# Shaping a minibinder against a Nocardia DUF6892 protein

The target is a DUF6892 domain-containing protein from Nocardia: MTKFVDFNLKLAVVEELMYRESPKLEPWSLEKTMEAQGFDGDLWEYSADNYYDQVMPQAQAYFESLELSAELLAGIEQLIFDGGCQVYAECCPHWDGEGEQFDVVSLDDLRLLPNLKRVLGAELLAPHLRTVLRSRDIELIH

The starting binder has 83 residues: PSEERKRDLARKKALQELMIALTKIKFGLSAERTERLSAVSKEIRAYEGLDPEKALEQLEEIIPNKKDFEEAKELFEKYVALN

Co-folded model of the target and the binder:
Amino acid sequence: MTKFVDFNLKLAVVEELMYRESPKLEPWSLEKTMEAQGFDGDLWEYSADNYYDQVMPQAQAYFESLELSAELLAGIEQLIFDGGCQVYAECCPHWDGEGEQFDVVSLDDLRLLPNLKRVLGAELLAPHLRTVLRSRDIELIH
Amino acid sequence: PSEERKRDLARKKALQELMIALTKIKFGLSAERTERLSAVSKEIRAYEGLDPEKALEQLEEIIPNKKDFEEAKELFEKYVALN
Repeated sequence: MTKFVDFNLKLAVVEELMYRESPKLEPWSLEKTMEAQGFDGDLWEYSADNYYDQVMPQAQAYFESLELSAELLAGIEQLIFDGGCQVYAECCPHWDGEGEQFDVVSLDDLRLLPNLKRVLGAELLAPHLRTVLRSRDIELIH
Repeated sequence: PSEERKRDLARKKALQELMIALTKIKFGLSAERTERLSAVSKEIRAYEGLDPEKALEQLEEIIPNKKDFEEAKELFEKYVALN
């Protein structure tokens, strides 16, 4: 039903839904998913050797296909853009907060978040995106 | 894979764990404390010129919940040991 144009904005939404102290959705785990698929090695070493600084295919497929109901999305009042978001570590085990891998480039999907009121880590957003947020009276915290 | 590579990967993992913990703490803070924590986090990530004792004092001042601070301290000290 709801479709995101920007994958990385969807990840910020997932962070709020799965990885807060009281998650609204069951947290997805890359490690558990790979174990269920038969992986029996050391994920940290495997990803270092094969997928360094890359979104793992399993995470890409899972989050791309994840459907988020309008009810869940209407409950979101804040987003955080921070290199320490858990969702990034689930996508890219060696993520260290550097580079443009998870940069949001479009806020068209804000139409899916009717009750968004606050954005943390706003300094990580390009200036024109910060302007869009302000035009909707969304509070920006750096 | 050398011992240097293993140490570098351990350092990155320790930093990642610390940053995740600090990010979770931000959700419970005032806007002012959130911005202060973000600034200290940037200094910690850059590390060059960091005074670990002073950085830890800043974290203690910024993070009001003692359990949260003690968890951050443990992760911070692990990270420092690998630098």

The binder's first helix runs from target W44 and A48, past the loop around P93 to D96, to I80, D82 and R20. Its second helix meets target I141 and H142 at the end of the chain. All structures and outcomes here are computed, and none has been checked by experiment. Each design makes changes to the current lead, the best binder so far, and is judged against it.

## The two helices

Problem: What does F27E+T34V, one change in each helix, do to the starting binder?

Solution: It is predicted to stabilize the complex and becomes the current lead. Binder F27 rests against target R20 and I80, whereas E27 makes a salt bridge to R20 and a hydrogen bond to the backbone of target E21, despite their like charges. Binder V34 keeps threonine's contact with target I141 and adds L120. Either change could supply the gain.

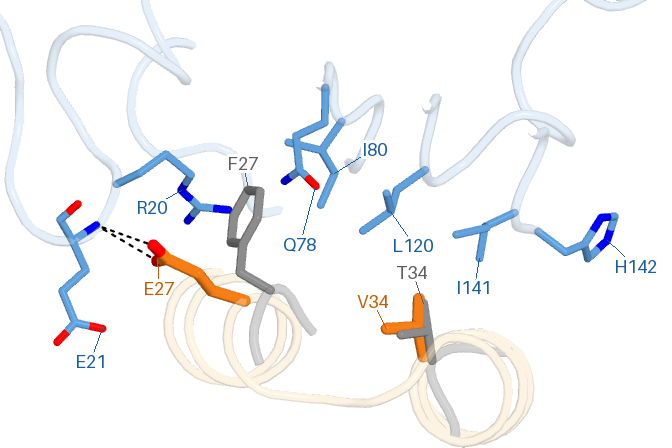
F27E+T34V near target R20, E21, L120 and I141, with old side chains gray, new ones orange and target residues blue. Throughout, dashed lines are the polar contacts of just the one model drawn; the text goes by what most predictions agree on, which may be fewer bonds.

Problem: How does I20H+K26R fare in the first helix?

Solution: The predicted loss is large. Binder H20 replaces packing on target G84 with a hydrogen bond to its backbone. Binder R26 keeps the salt bridge to target D82 and reaches I80 and H142, but the second helix loses its contacts with target I141 and its hydrogen bond to H142.

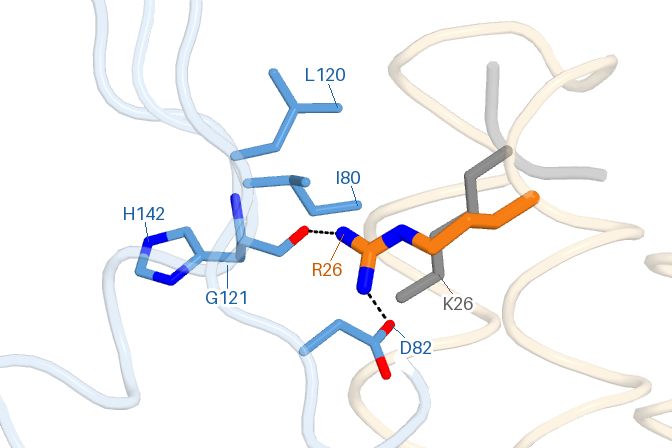
K26R beside target I80, D82 and H142.

Problem: What follows from R5L, early in the first helix?

Solution: Predicted affinity is essentially unchanged, and the current lead stays. Leucine gives up arginine's salt bridge to target D49 and hydrogen bond to the A48 backbone, so these peripheral contacts seem to contribute little.

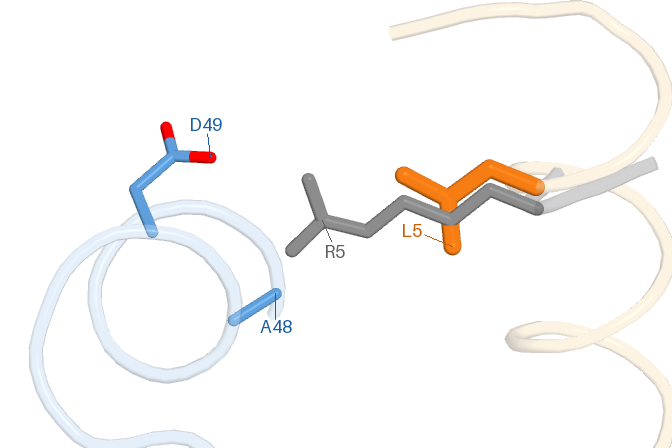
R5L beside target A48 and D49.

Problem: And R5K+E35L, which alters both helices?

Solution: The modelled interaction gets weaker. Binder K5 has no lasting contact, while L35 still touches target H142 but loses glutamate's hydrogen bond there and its packing on I141. Binder K12 also loses packing. Since the R5 contacts appear dispensable, suspicion falls on E35L, though it is not isolated.

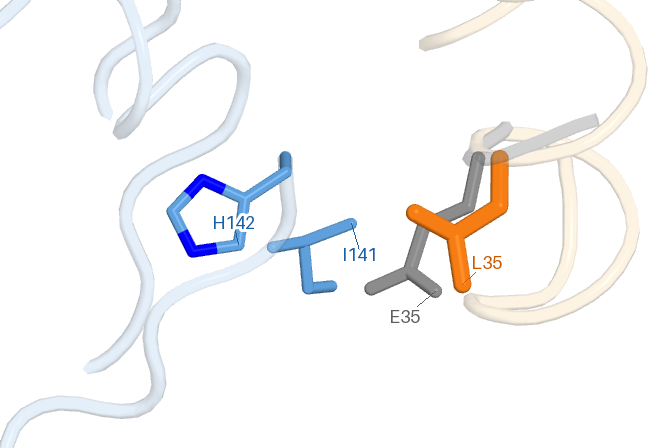
E35L beside target I141 and H142.

Problem: How does the second helix respond to A31R+E35D?

Solution: This pair is expected to reduce affinity. Binder R31 keeps alanine's contact with target I141, adding a salt bridge to E139 and a hydrogen bond to the L140 backbone. Binder D35, shorter than glutamate, loses target I141 and the hydrogen bond to H142. New polar contacts need not yield a net gain.

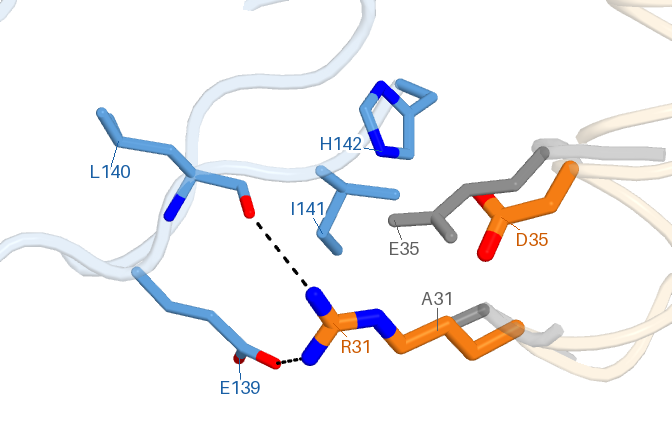
A31R+E35D along target E139 to H142.

Problem: What happens when K24E reverses a charge in the first helix?

Solution: The modelled interaction stays about level, and the change is not kept. Binder K24 has no stable partner here, and glutamate only grazes target R20.

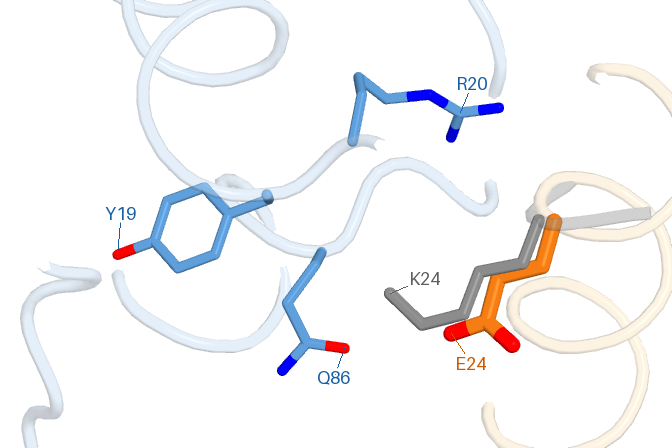
K24E near target Y19, R20 and Q86.

Problem: Where does K26R+A31E, on either side of the turn between the helices, leave us?

Solution: It is predicted to destabilize the complex. Binder R26 again adds target I80 and H142 to its D82 salt bridge, while position 31 leaves target I141 and merely brushes H142. Both K26R designs lose binder V34's contact with I141 and E35's hydrogen bond to H142, hinting that arginine competes with the second helix for the target's tail.

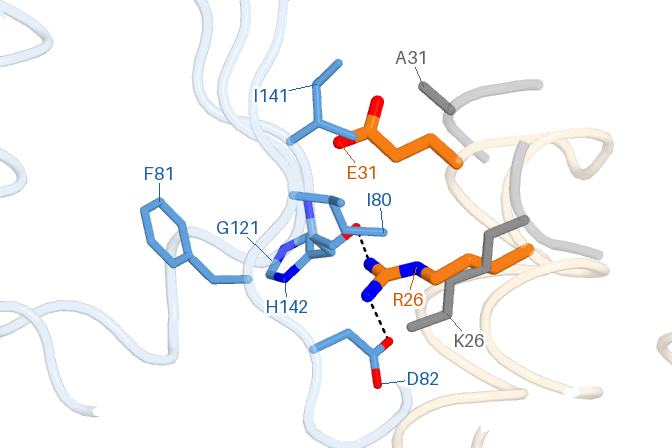
K26R+A31E near target I80, D82, I141 and H142.

Problem: What does I20H do alone, midway along the first helix?

Solution: It gives a predicted loss. Histidine hydrogen-bonds to target Q86 and the G84 backbone but gives up isoleucine's packing on G84. Polar groups must shed water to form such bonds, which may cancel their benefit. The larger loss with I20H+K26R suggests that K26R adds a cost there.

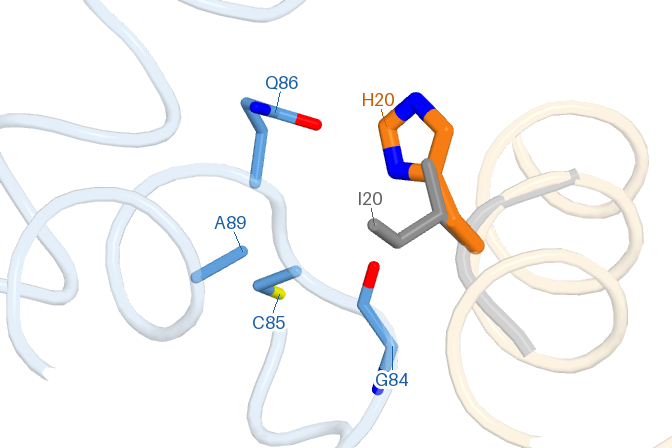
I20H beside target G84, C85 and Q86.

## Around target W44 and the P93 to D96 loop

Problem: What comes of L9V, a shorter side chain early in the first helix?

Solution: The modelled interaction gets stronger, making this the current lead. Packing moves from target A48 and Y52 to W44 and E45, and binder K13 gains a salt bridge to target D42. Valine may let the helix settle against the tryptophan, even though binder K12 lets go of target Y52.

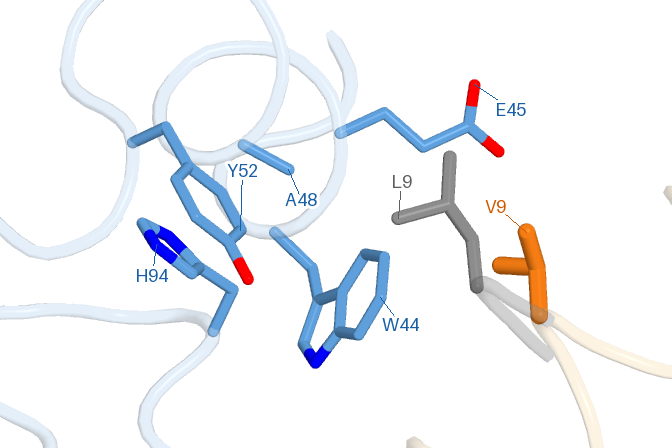
L9V among target W44, E45, A48 and Y52.

Problem: One turn along, does K12R matter, given that it keeps the charge?

Solution: It is expected to reduce affinity sharply. Lysine lies against target W44, whereas arginine engages Y52, the H94 backbone, D53 and D96. Despite new salt bridges to both aspartates, the bridge from binder K13 to target D42 disappears. The arrangement around W44 may be worth more than these additions.

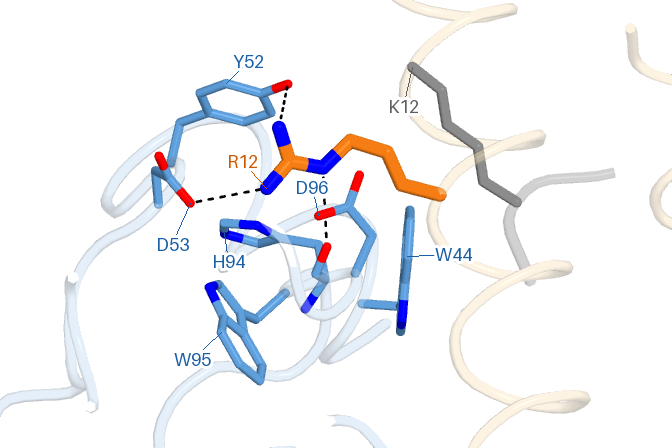
K12R among target W44, Y52, D53 and D96.

Problem: What about K13V, next door?

Solution: The predicted loss is severe. Lysine offers a charged tip to target D42 and a long hydrocarbon stem to W44, and valine has neither. That may explain the result, but this design cannot be placed reliably on the target, so its contacts are unknown.

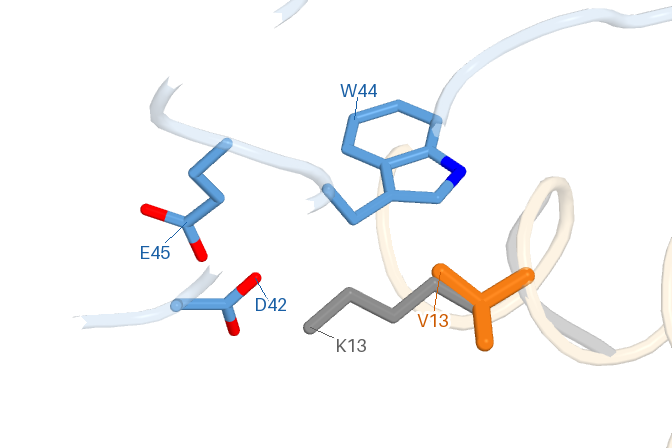
K13V laid onto the earlier design's pose, near target D42, W44 and E45.

Problem: How does Q16I+A31E, with a change in each helix, compare?

Solution: It is predicted to destabilize the complex greatly. Binder Q16 hydrogen-bonds to the backbones of target P93 and W95, while isoleucine can only lean on H94 and W95. Binder E31 still touches target I141 but brings a negative charge near E139. Lost bonds and repulsion could both contribute.

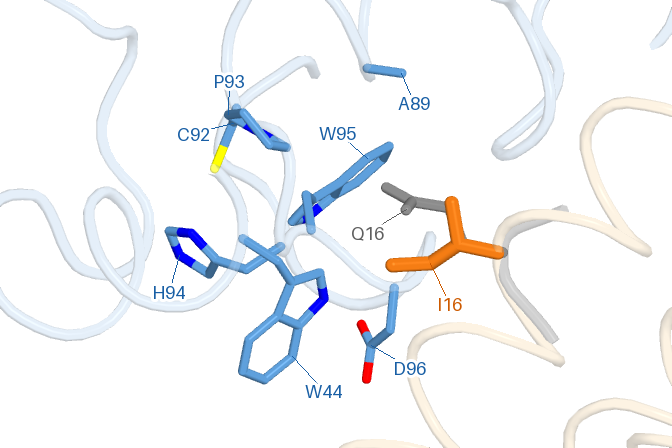
Q16I beside target P93, H94 and W95.

## Around target R20 and Q78 to Q86

Problem: Back in the middle of the first helix, what does I20N do?

Solution: The modelled interaction weakens. Like histidine, asparagine exchanges packing on target G84 for hydrogen bonds to its backbone and to Q86. Two polar replacements now point toward a preference for nonpolar packing here.

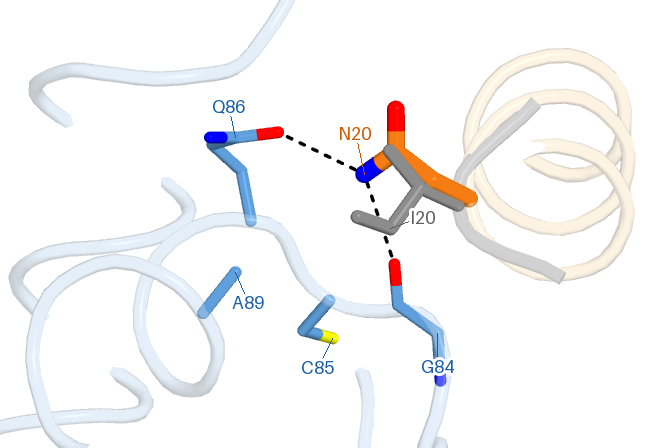
I20N beside target G84 and Q86.

Problem: How does K24E fare now that the current lead carries V9?

Solution: This time it brings a large predicted loss. Lysine only skims target Y19, R20 and Q86, and glutamate holds no contact, so local contacts explain little. Farther away, binder K12 loses target W44 and binder K13 loses target D42. A change's effect can evidently depend on the surrounding design.

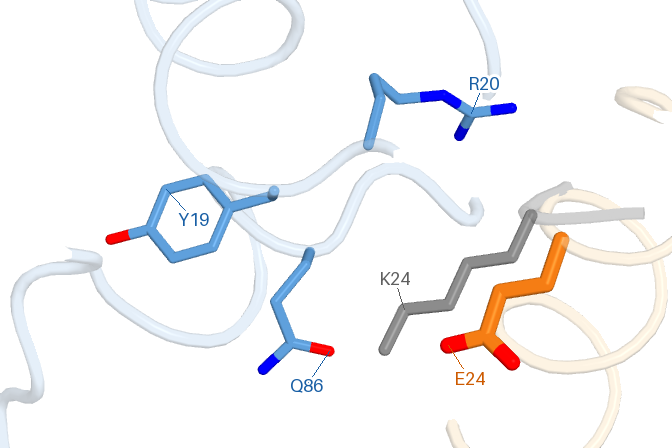
K24E with target Y19, R20 and Q86.

Problem: What is the effect of E27A, at the end of the first helix?

Solution: It is expected to enhance affinity and becomes the current lead. Alanine gives up the salt bridge to target R20 and the bond to E21, but still touches R20 and removes the like-charge pairing with E21. The backbones of binder A27 and L29 now hydrogen-bond to target Q78 and R118, respectively, and binder K24 bonds to target Q86. A small, neutral side chain may permit a closer fit.

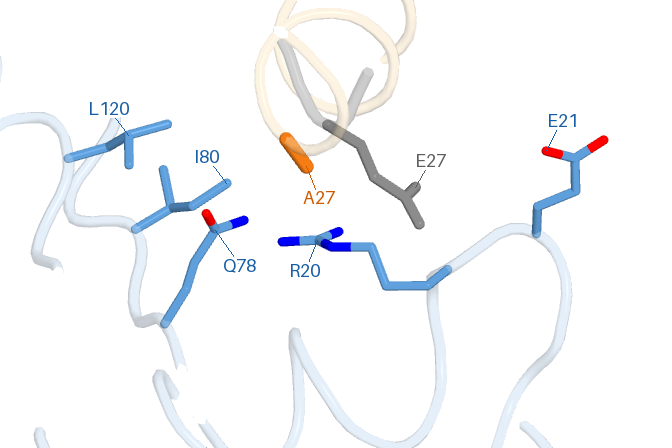
E27A near target R20, E21 and Q78.

Problem: And T23M, one turn earlier?

Solution: The result is a predicted loss. Methionine retains contact with target I80, D82, G84 and C85 and reaches E15 and R20, but lacks threonine's hydrogen bond to D82. Binder L29 also loses its bond to target R118. A compact side chain with a hydroxyl appears to suit this spot better.

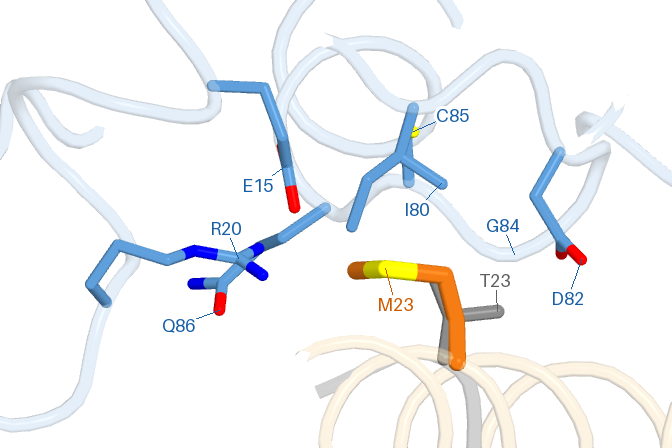
T23M among target E15, R20, I80, D82 and C85.

## The whole interface

The best design carries L9V+F27A+T34V and is predicted to bind far better than the start, with a confidently modelled interface: PSEERKRDVARKKALQELMIALTKIKAGLSAERVERLSAVSKEIRAYEGLDPEKALEQLEEIIPNKKDFEEAKELFEKYVALN

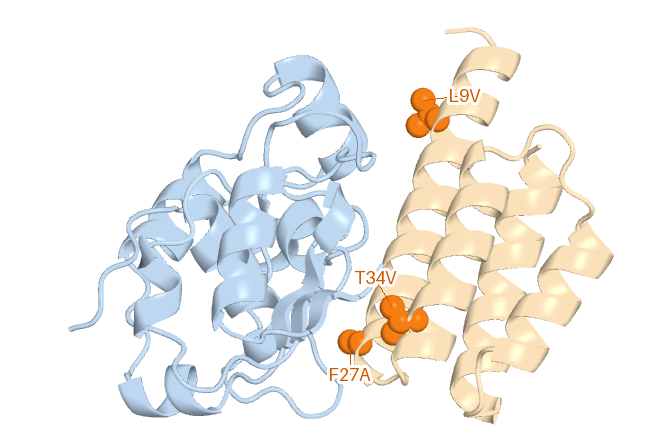
The final complex, with the target pale blue, the binder pale orange and the side chains of L9V+F27A+T34V as orange spheres.

The predictions favor a first helix that gathers V9, K12 and K13 around target W44, with K13 also pairing with target D42. Further along, they favor binder Q16 for hydrogen bonds to the target's loop backbone, a nonpolar I20, T23 and K26 at target D82, K24 at target Q86, and a small, neutral residue at 27. On the second helix, compact nonpolar A31 and V34 cover target I141, and E35 lies against target H142. Support for positions 16, 26, 31, 34 and 35 comes only from paired changes.

The predictions argue against arginine at binder position 12, valine at 13, histidine or asparagine at 20, methionine at 23 and, with V9 present, glutamate at 24. Less certainly, they disfavor arginine at 26 and glutamate at 31. On this target, side chains that fit while preserving their neighbors' contacts tend to fare better than longer ones that reach extra partners.